Side-chain changes in a nanobody designed against NADH dehydrogenase 1 alpha subcomplex subunit 5

The target is NADH dehydrogenase [ubiquinone] 1 alpha subcomplex subunit 5 from Pan troglodytes: AGVLKKTTGLVGLAVCNTPHERLRILYTKILDVLEEIPKNAAYRKYTEQITNEKLAMVKAEPDVKKLEDQLQGGQLEEVILQAEHELNLARKMREWKLWEPLVEEPPADQWKWPI

The starting nanobody, numbered sequentially rather than by an antibody scheme, is: EVQLVESGGRLVRTGGSLRLSCAASGLTSRNYLDSWFRQAPGKEREVVADIKGLGGRKWHADFVKGRFTISRDNAKNTVYLQMNSLKPEDTAVYYCARVDLDDDDDETHWGQGTQVTVSS

The predicted pose of the binder on its target:
């Protein structure tokens, strides 16, 4: 756990009293969903690596402020929201087989070679 | 309804060994995360080890690595924590916990805890 606070200071974002447990669950669920996406999919490779790194930090760092610094995603409540969005995305990617290339820069005319 | 019952906690000497058990009932799902937590007096509850699913990927916290091992007997729906080389610092109430990984709510089901006391 960590030091409880009265507010996040952000509109519409309530304090979570158990952020470590919430994040542990969310990251574990993301990894579980990714197991059903082909290992060679770019989305899976990238997301699995980052999620494993974040999960390791959550399990290793009991101090809320230090964990926030390590994760670099703002307050843990913001990180939780980001994780919830990622879980939703992972579920859509699995269900609709959307693991084709990640969203990238708009195509430019410089892509000229057929392969 | 998920029910978790821990057993096996007792007084042991430093250097000793102990095996905790957590019998689960009331579940039909097979995709869950089982965990052992501990809470020492005056400290926050902390995760000790995890095991996920039937073929179970295991994880152990650094402070118990090499000394504690989580395992599961799927036929008995029972999770174990083998605790070796016990230290006084391991004195705590140990809880098992289960999360259904396919459930949209994040409800953690907790056992009532079992006391482990490690004496000098």
């Amino acid at each position: 756990a960590g030091v409880l606070k009265k507010t996040t200071g952000l509109v519409g974002l309530a304090v979570c009293n158990t952020p470590h447990e919430r994040l542990r669950i969310l990251y574990t669920k993301i990894l579980d969903v990714l197991e059903e996406i082909p290992k060679n999919a770019a989305y899976r490779k990238y997301t699995e690596q980052i999620t494993n790194e974040k999960l390791a930090m959550v399990k290793a760092e009991p101090d809320v402020k230090k964990l926030e610094d390590q994760l670099q995603g703002g307050q843990l409540e913001e990180v939780i929201l980001q994780a919830e969005h990622e879980l939703n995305l992972a579920r859509k990617m699995r269900e609709w087989k959307l693991w084709e290339p990640l969203v990238e820069e708009p195509p430019a005319d410089q892509w000229k070679w057929p392969i | 309804e998920v029910q978790l019952v821990e057993s096996g906690g007792r007084l042991v000497r430093t250097g000793g060994s102990l095996r905790l058990s957590c019998a689960a009932s009331g579940l039909t799902s097979r995709n869950y995360l089982d965990s052992w937590f501990r809470q020492a007096p005056g400290k926050e509850r902390e995760v000790v080890a995890d095991i996920k699913g039937l073929g179970g990927r295991k994880w152990h916290a650094d402070f118990v690595k090499g000394r504690f091992t989580i395992s599961r007997d799927n036929a008995k729906n029972t999770v174990y924590l083998q605790m070796n080389s016990l230290k006084p610092e391991d004195t705590a109430v140990y809880y098992c916990a289960r999360v259904d990984l396919d459930d949209d709510d994040d409800e953690t089901h907790w056992g009532q805890g079992t006391q482990v006391t490690v004496s000098s």

All structures and changes in binding described here are predictions, not measurements.

The first variant, R30P, replaces a CDR1 arginine that has no steady contact with the target. The predicted effect is to leave affinity about unchanged, and the starting sequence remains the working design. Pro30 also stays clear of the target, which may explain why so different a residue is tolerated.

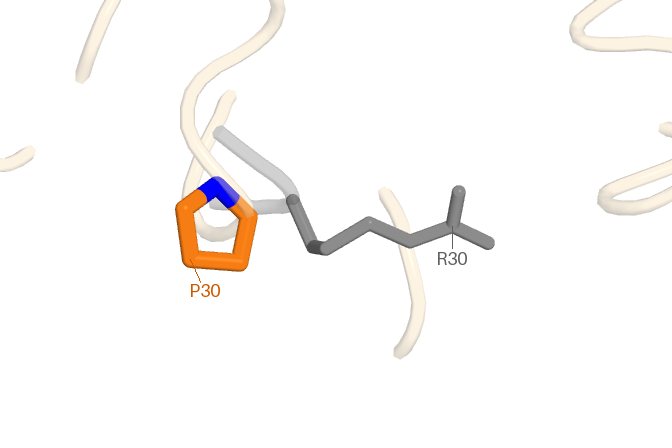
R30P, with no target residue near enough to draw; close-ups show the old side chain in gray, the new one in orange and target residues in blue. The close-ups each come from a single predicted structure, whose polar contacts are dashed; a bond that most other predictions lack is treated as absent in the text.

T108E changes a CDR3 threonine that hydrogen bonds to the target's Glu21. The mutation is predicted to be an improvement and joins the working design. Glu108 forms a salt bridge with target Arg24 and rests against Ile25 on the same helix. These gains apparently outweigh the cost of placing a negative charge near Glu21.

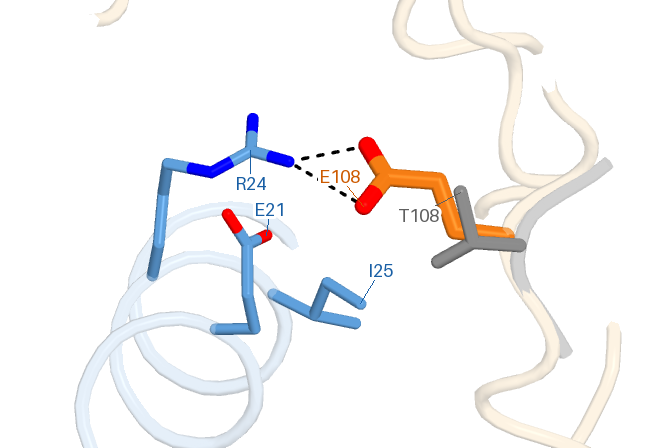
T108E with target residues Glu21, Arg24 and Ile25.

D50E lengthens a CDR2 aspartate that, in the working design, forms a salt bridge with target Lys59. In silico, the mutation should raise affinity, and it is kept. Glu50 pairs with the target's Arg24 as well as Lys59. Asp50 reaches Arg24 in the starting complex but not after T108E, so the extra methylene plausibly helps the carboxylate span these basic residues.

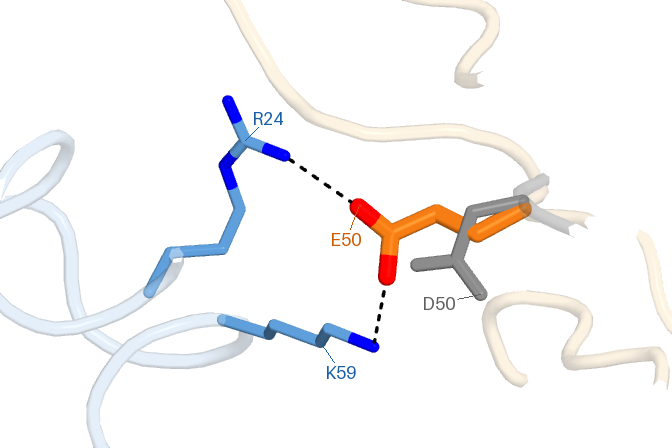
D50E with target residues Arg24 and Lys59.

D106L removes a CDR3 aspartate that lies against target Arg22 and Ile25 and forms salt bridges with Arg22 and Lys29. Relative to the working design, the variant is expected to bind slightly better, and it is carried forward. Leu106 nestles against the target's Arg22, Leu26 and Lys29, while Lys29 gains a salt bridge to binder Asp103 and a backbone hydrogen bond with binder Asp100. Arginine and lysine have long hydrocarbon stems, so a nonpolar residue may suit this spot when a neighboring acid takes over some of the charge pairing.

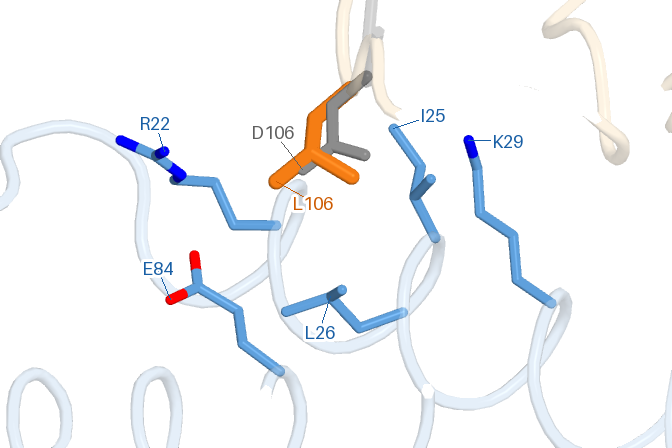
D106L with target residues Arg22, Ile25, Leu26, Lys29 and Glu84.

E50Q substitutes a neutral amide for the CDR2 carboxylate that links target Arg24 and Lys59. Engineered into the working design, it greatly loosens predicted binding and is discarded. The nanobody adopts a different pose, with Gln50 against the target's Trp96 and Leu98. Because glutamine is nearly the size of glutamate, the lost charge is the likely cause.

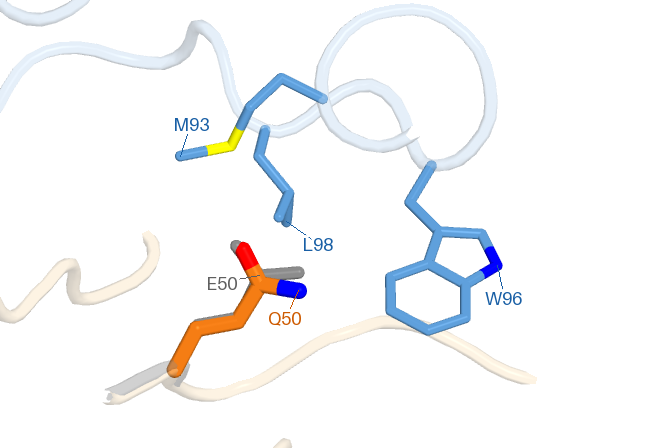
E50Q with target residues Met93, Trp96 and Leu98, the old binder laid onto the new pose.

E50L replaces the same partner of Arg24 and Lys59 with a hydrophobic side chain. Computed affinity turns out lower, so Glu50 stays. The pose again changes, placing Leu50 against target Met93, Trp96 and Leu98. Together, the variants at this position suggest that a negative charge helps hold the nanobody at its original site.

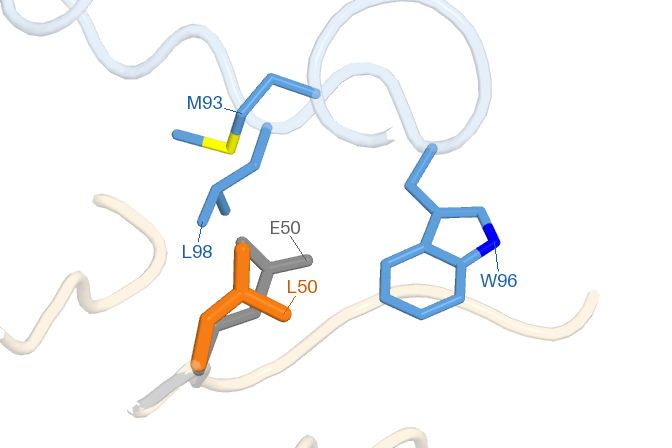
E50L with target residues Met93, Trp96 and Leu98, the old binder laid onto the new pose.

D104E extends a CDR3 aspartate that forms a salt bridge with target Arg91. What this does to modelled affinity is negligible, and Asp104 is retained. Glu104 only grazes Arg91, while elsewhere binder Ser35 gains a hydrogen bond to target Arg24. Either the original salt bridge contributes little or such small shifts offset its loss.

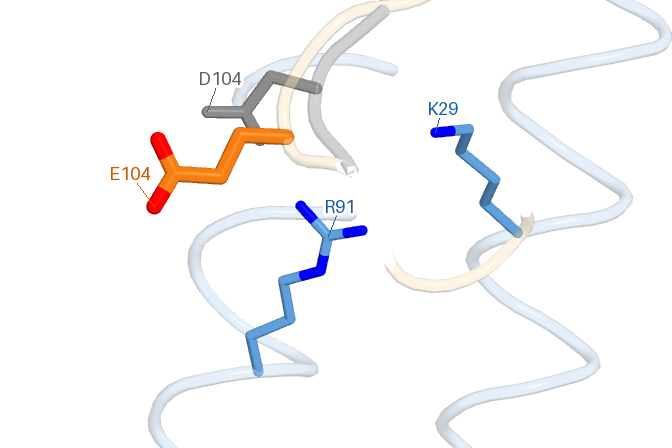
D104E with target residues Lys29 and Arg91.

R57H alters a CDR2 arginine that leans on target Glu35 and pairs with its charge. The prediction is a wash, and the mutation is not adopted. His57 makes no lasting target contact, and binder Lys52 also loses its salt bridge to Glu35. Charge pairing with this glutamate therefore seems dispensable.

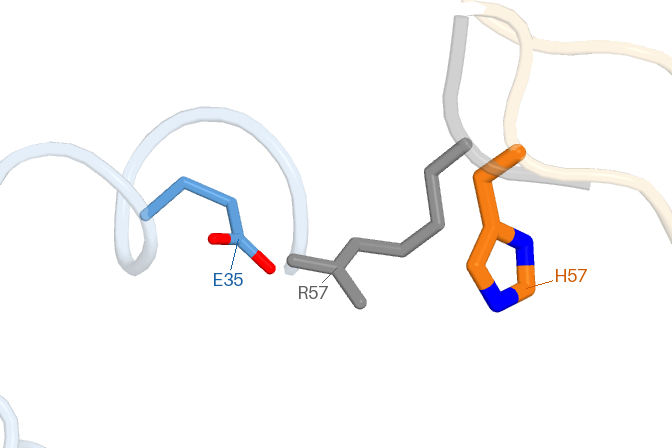
R57H with target residue Glu35.

D100V puts a branched, nonpolar residue in place of a CDR3 aspartate that makes a backbone hydrogen bond with target Lys29. In silico, it should lower affinity, and Asp100 is kept. Val100 preserves that bond, so the local contacts do not explain the result. Binder Leu101 loses its backbone bond with target Arg91, and binder Arg57 moves from target Glu35 to Glu48, which may reflect an indirect effect on how the loops sit.

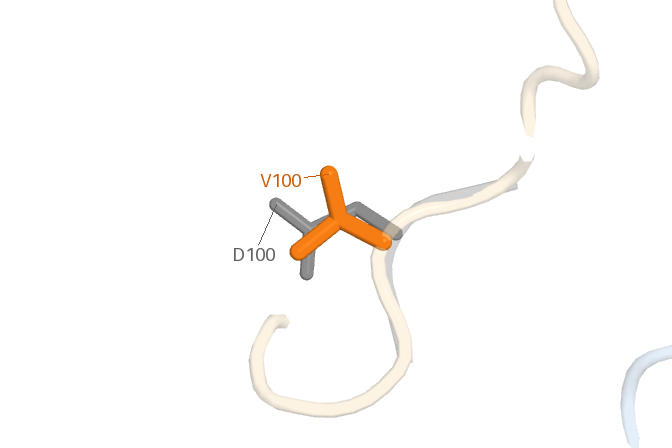
D100V, with no target residue near enough to draw.

S29F introduces an aromatic ring at a CDR1 serine with no consistent target contact. Compared with the working design, the variant is predicted to bind about the same and is set aside. Phe29 finds no partner either, so its added surface presumably goes unused.

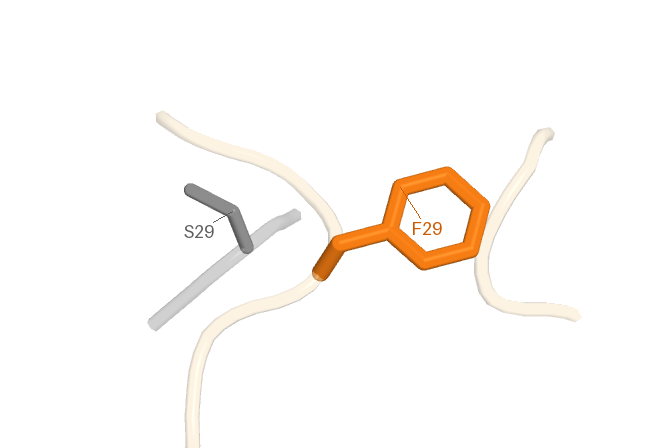
S29F, with no target residue near enough to draw.

W59D exchanges the binder's CDR2 tryptophan, which lies against the target's Lys59, for a small acid. Built into the working design, the mutation roughly preserves computed binding, and Trp59 stays. Asp59 scarcely reaches the lysine, and binder Glu50 loses its salt bridge to target Arg24. New contacts may compensate, including a salt bridge between binder Lys52 and target Asp32.

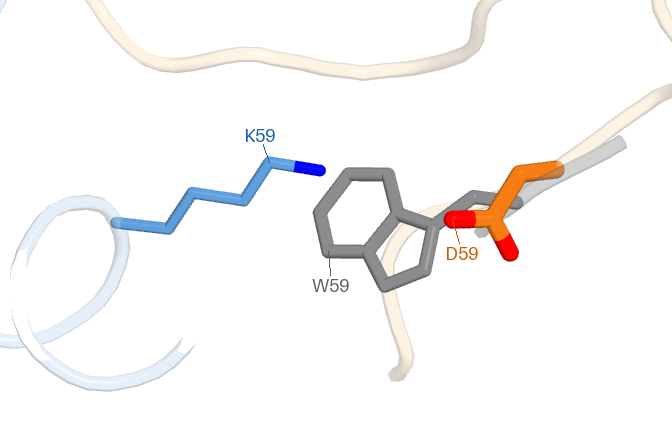
W59D with target residue Lys59.

D103W replaces a CDR3 aspartate that has a salt bridge to target Lys29 and backbone hydrogen bonds with Lys29 and Arg91. Predicted affinity comes out lower, and the mutation is dropped. Trp103 keeps only the backbone bond with Lys29. A bulky, neutral ring cannot pair with the lysine's charge, which may matter more now that binder position 106 is no longer acidic.

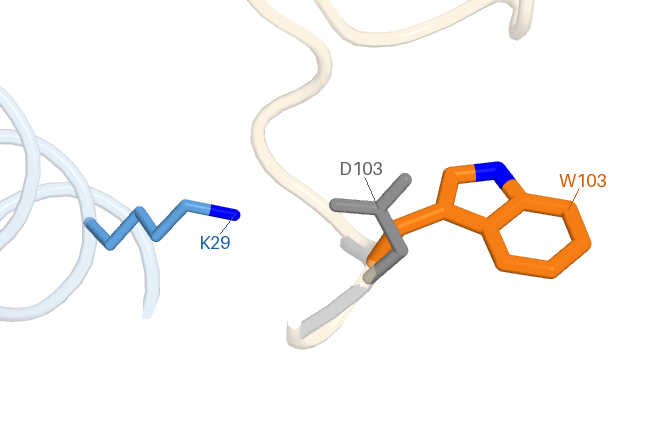
D103W with target residue Lys29.

D102E lengthens a CDR3 aspartate that sits near the like-charged target Asp32 and makes a backbone hydrogen bond with Arg91. The modelled effect is to lower affinity, so Asp102 remains. Glu102 is still close to Asp32, and neither it nor binder Leu101 retains a backbone bond with Arg91. The longer acid may fit poorly beside Asp32 and nudge the loop away from the arginine.

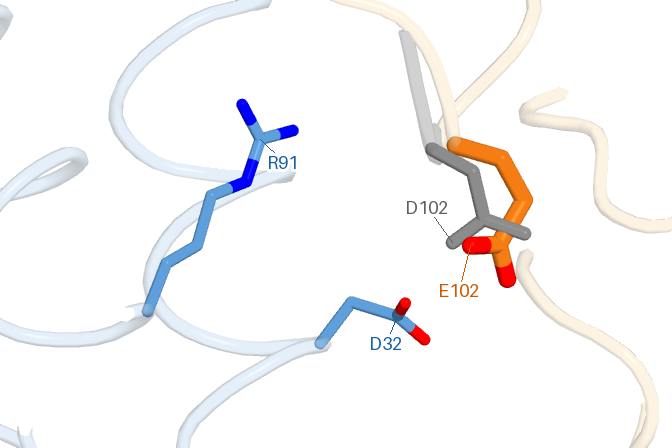
D102E with target residues Asp32 and Arg91.

V99Y enlarges a CDR3 valine that rests on target Ile25. The mutation is a predicted setback and is not kept. Tyr99 still touches Ile25 and adds packing and a hydrogen bond with target Lys29, but binder Asp100 loses its backbone bond with that lysine, and the binder's Lys52 and Arg57 lose packing contacts. The ring probably needs more room than the site offers, displacing the surrounding interface.

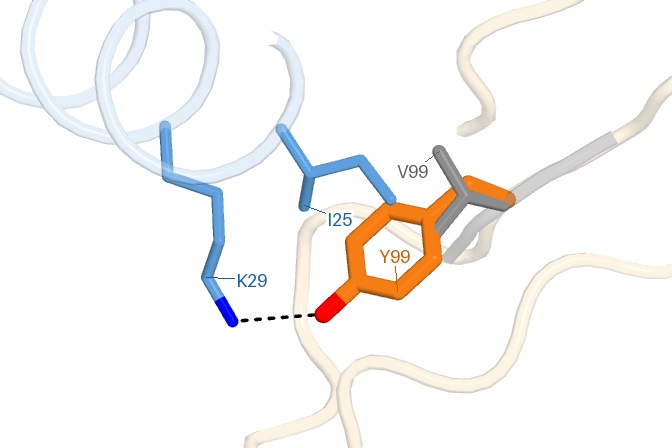
V99Y with target residues Ile25 and Lys29, the old binder laid onto the new pose.

The best design overall is T108E+D50E+D106L. It is predicted to bind far better than the starting nanobody, although its modelled interface carries only moderate confidence. Its sequence is: EVQLVESGGRLVRTGGSLRLSCAASGLTSRNYLDSWFRQAPGKEREVVAEIKGLGGRKWHADFVKGRFTISRDNAKNTVYLQMNSLKPEDTAVYYCARVDLDDDDLEEHWGQGTQVTVSS

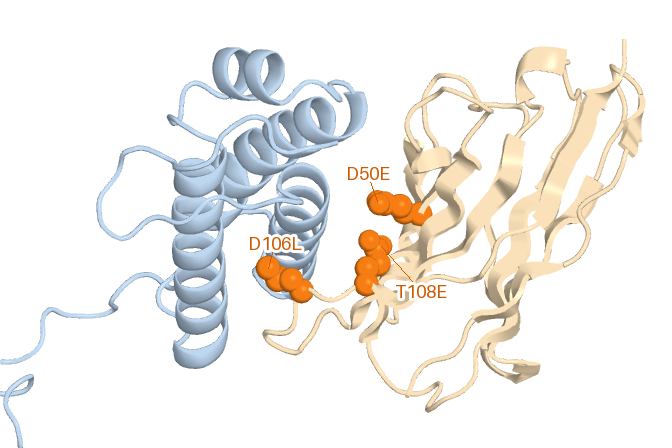
The final complex, with the target in pale blue, the binder in pale orange and the side chains of T108E+D50E+D106L as orange spheres.

The predictions favor a binder that meets this target's basic, helical surface with well-placed acids. Glutamate is preferred at binder position 50, where it spans target Arg24 and Lys59, and at position 108, where it also engages Arg24. In CDR3, aspartate fares better than the alternatives tried at positions 100, 102 and 103, within a stretch that makes backbone hydrogen bonds with target Lys29 and Arg91. Moderately sized nonpolar side chains complete the fit, with binder Val99 on target Ile25 and, for a slight gain, binder Leu106 beside target Leu26. The substitutions tried at binder positions 29, 30, 57, 59 and 104 make little predicted difference. The changes to avoid are neutralizing position 50, putting hydrophobic residues at 100 or 103, lengthening the acid at 102 and placing a large ring at 99.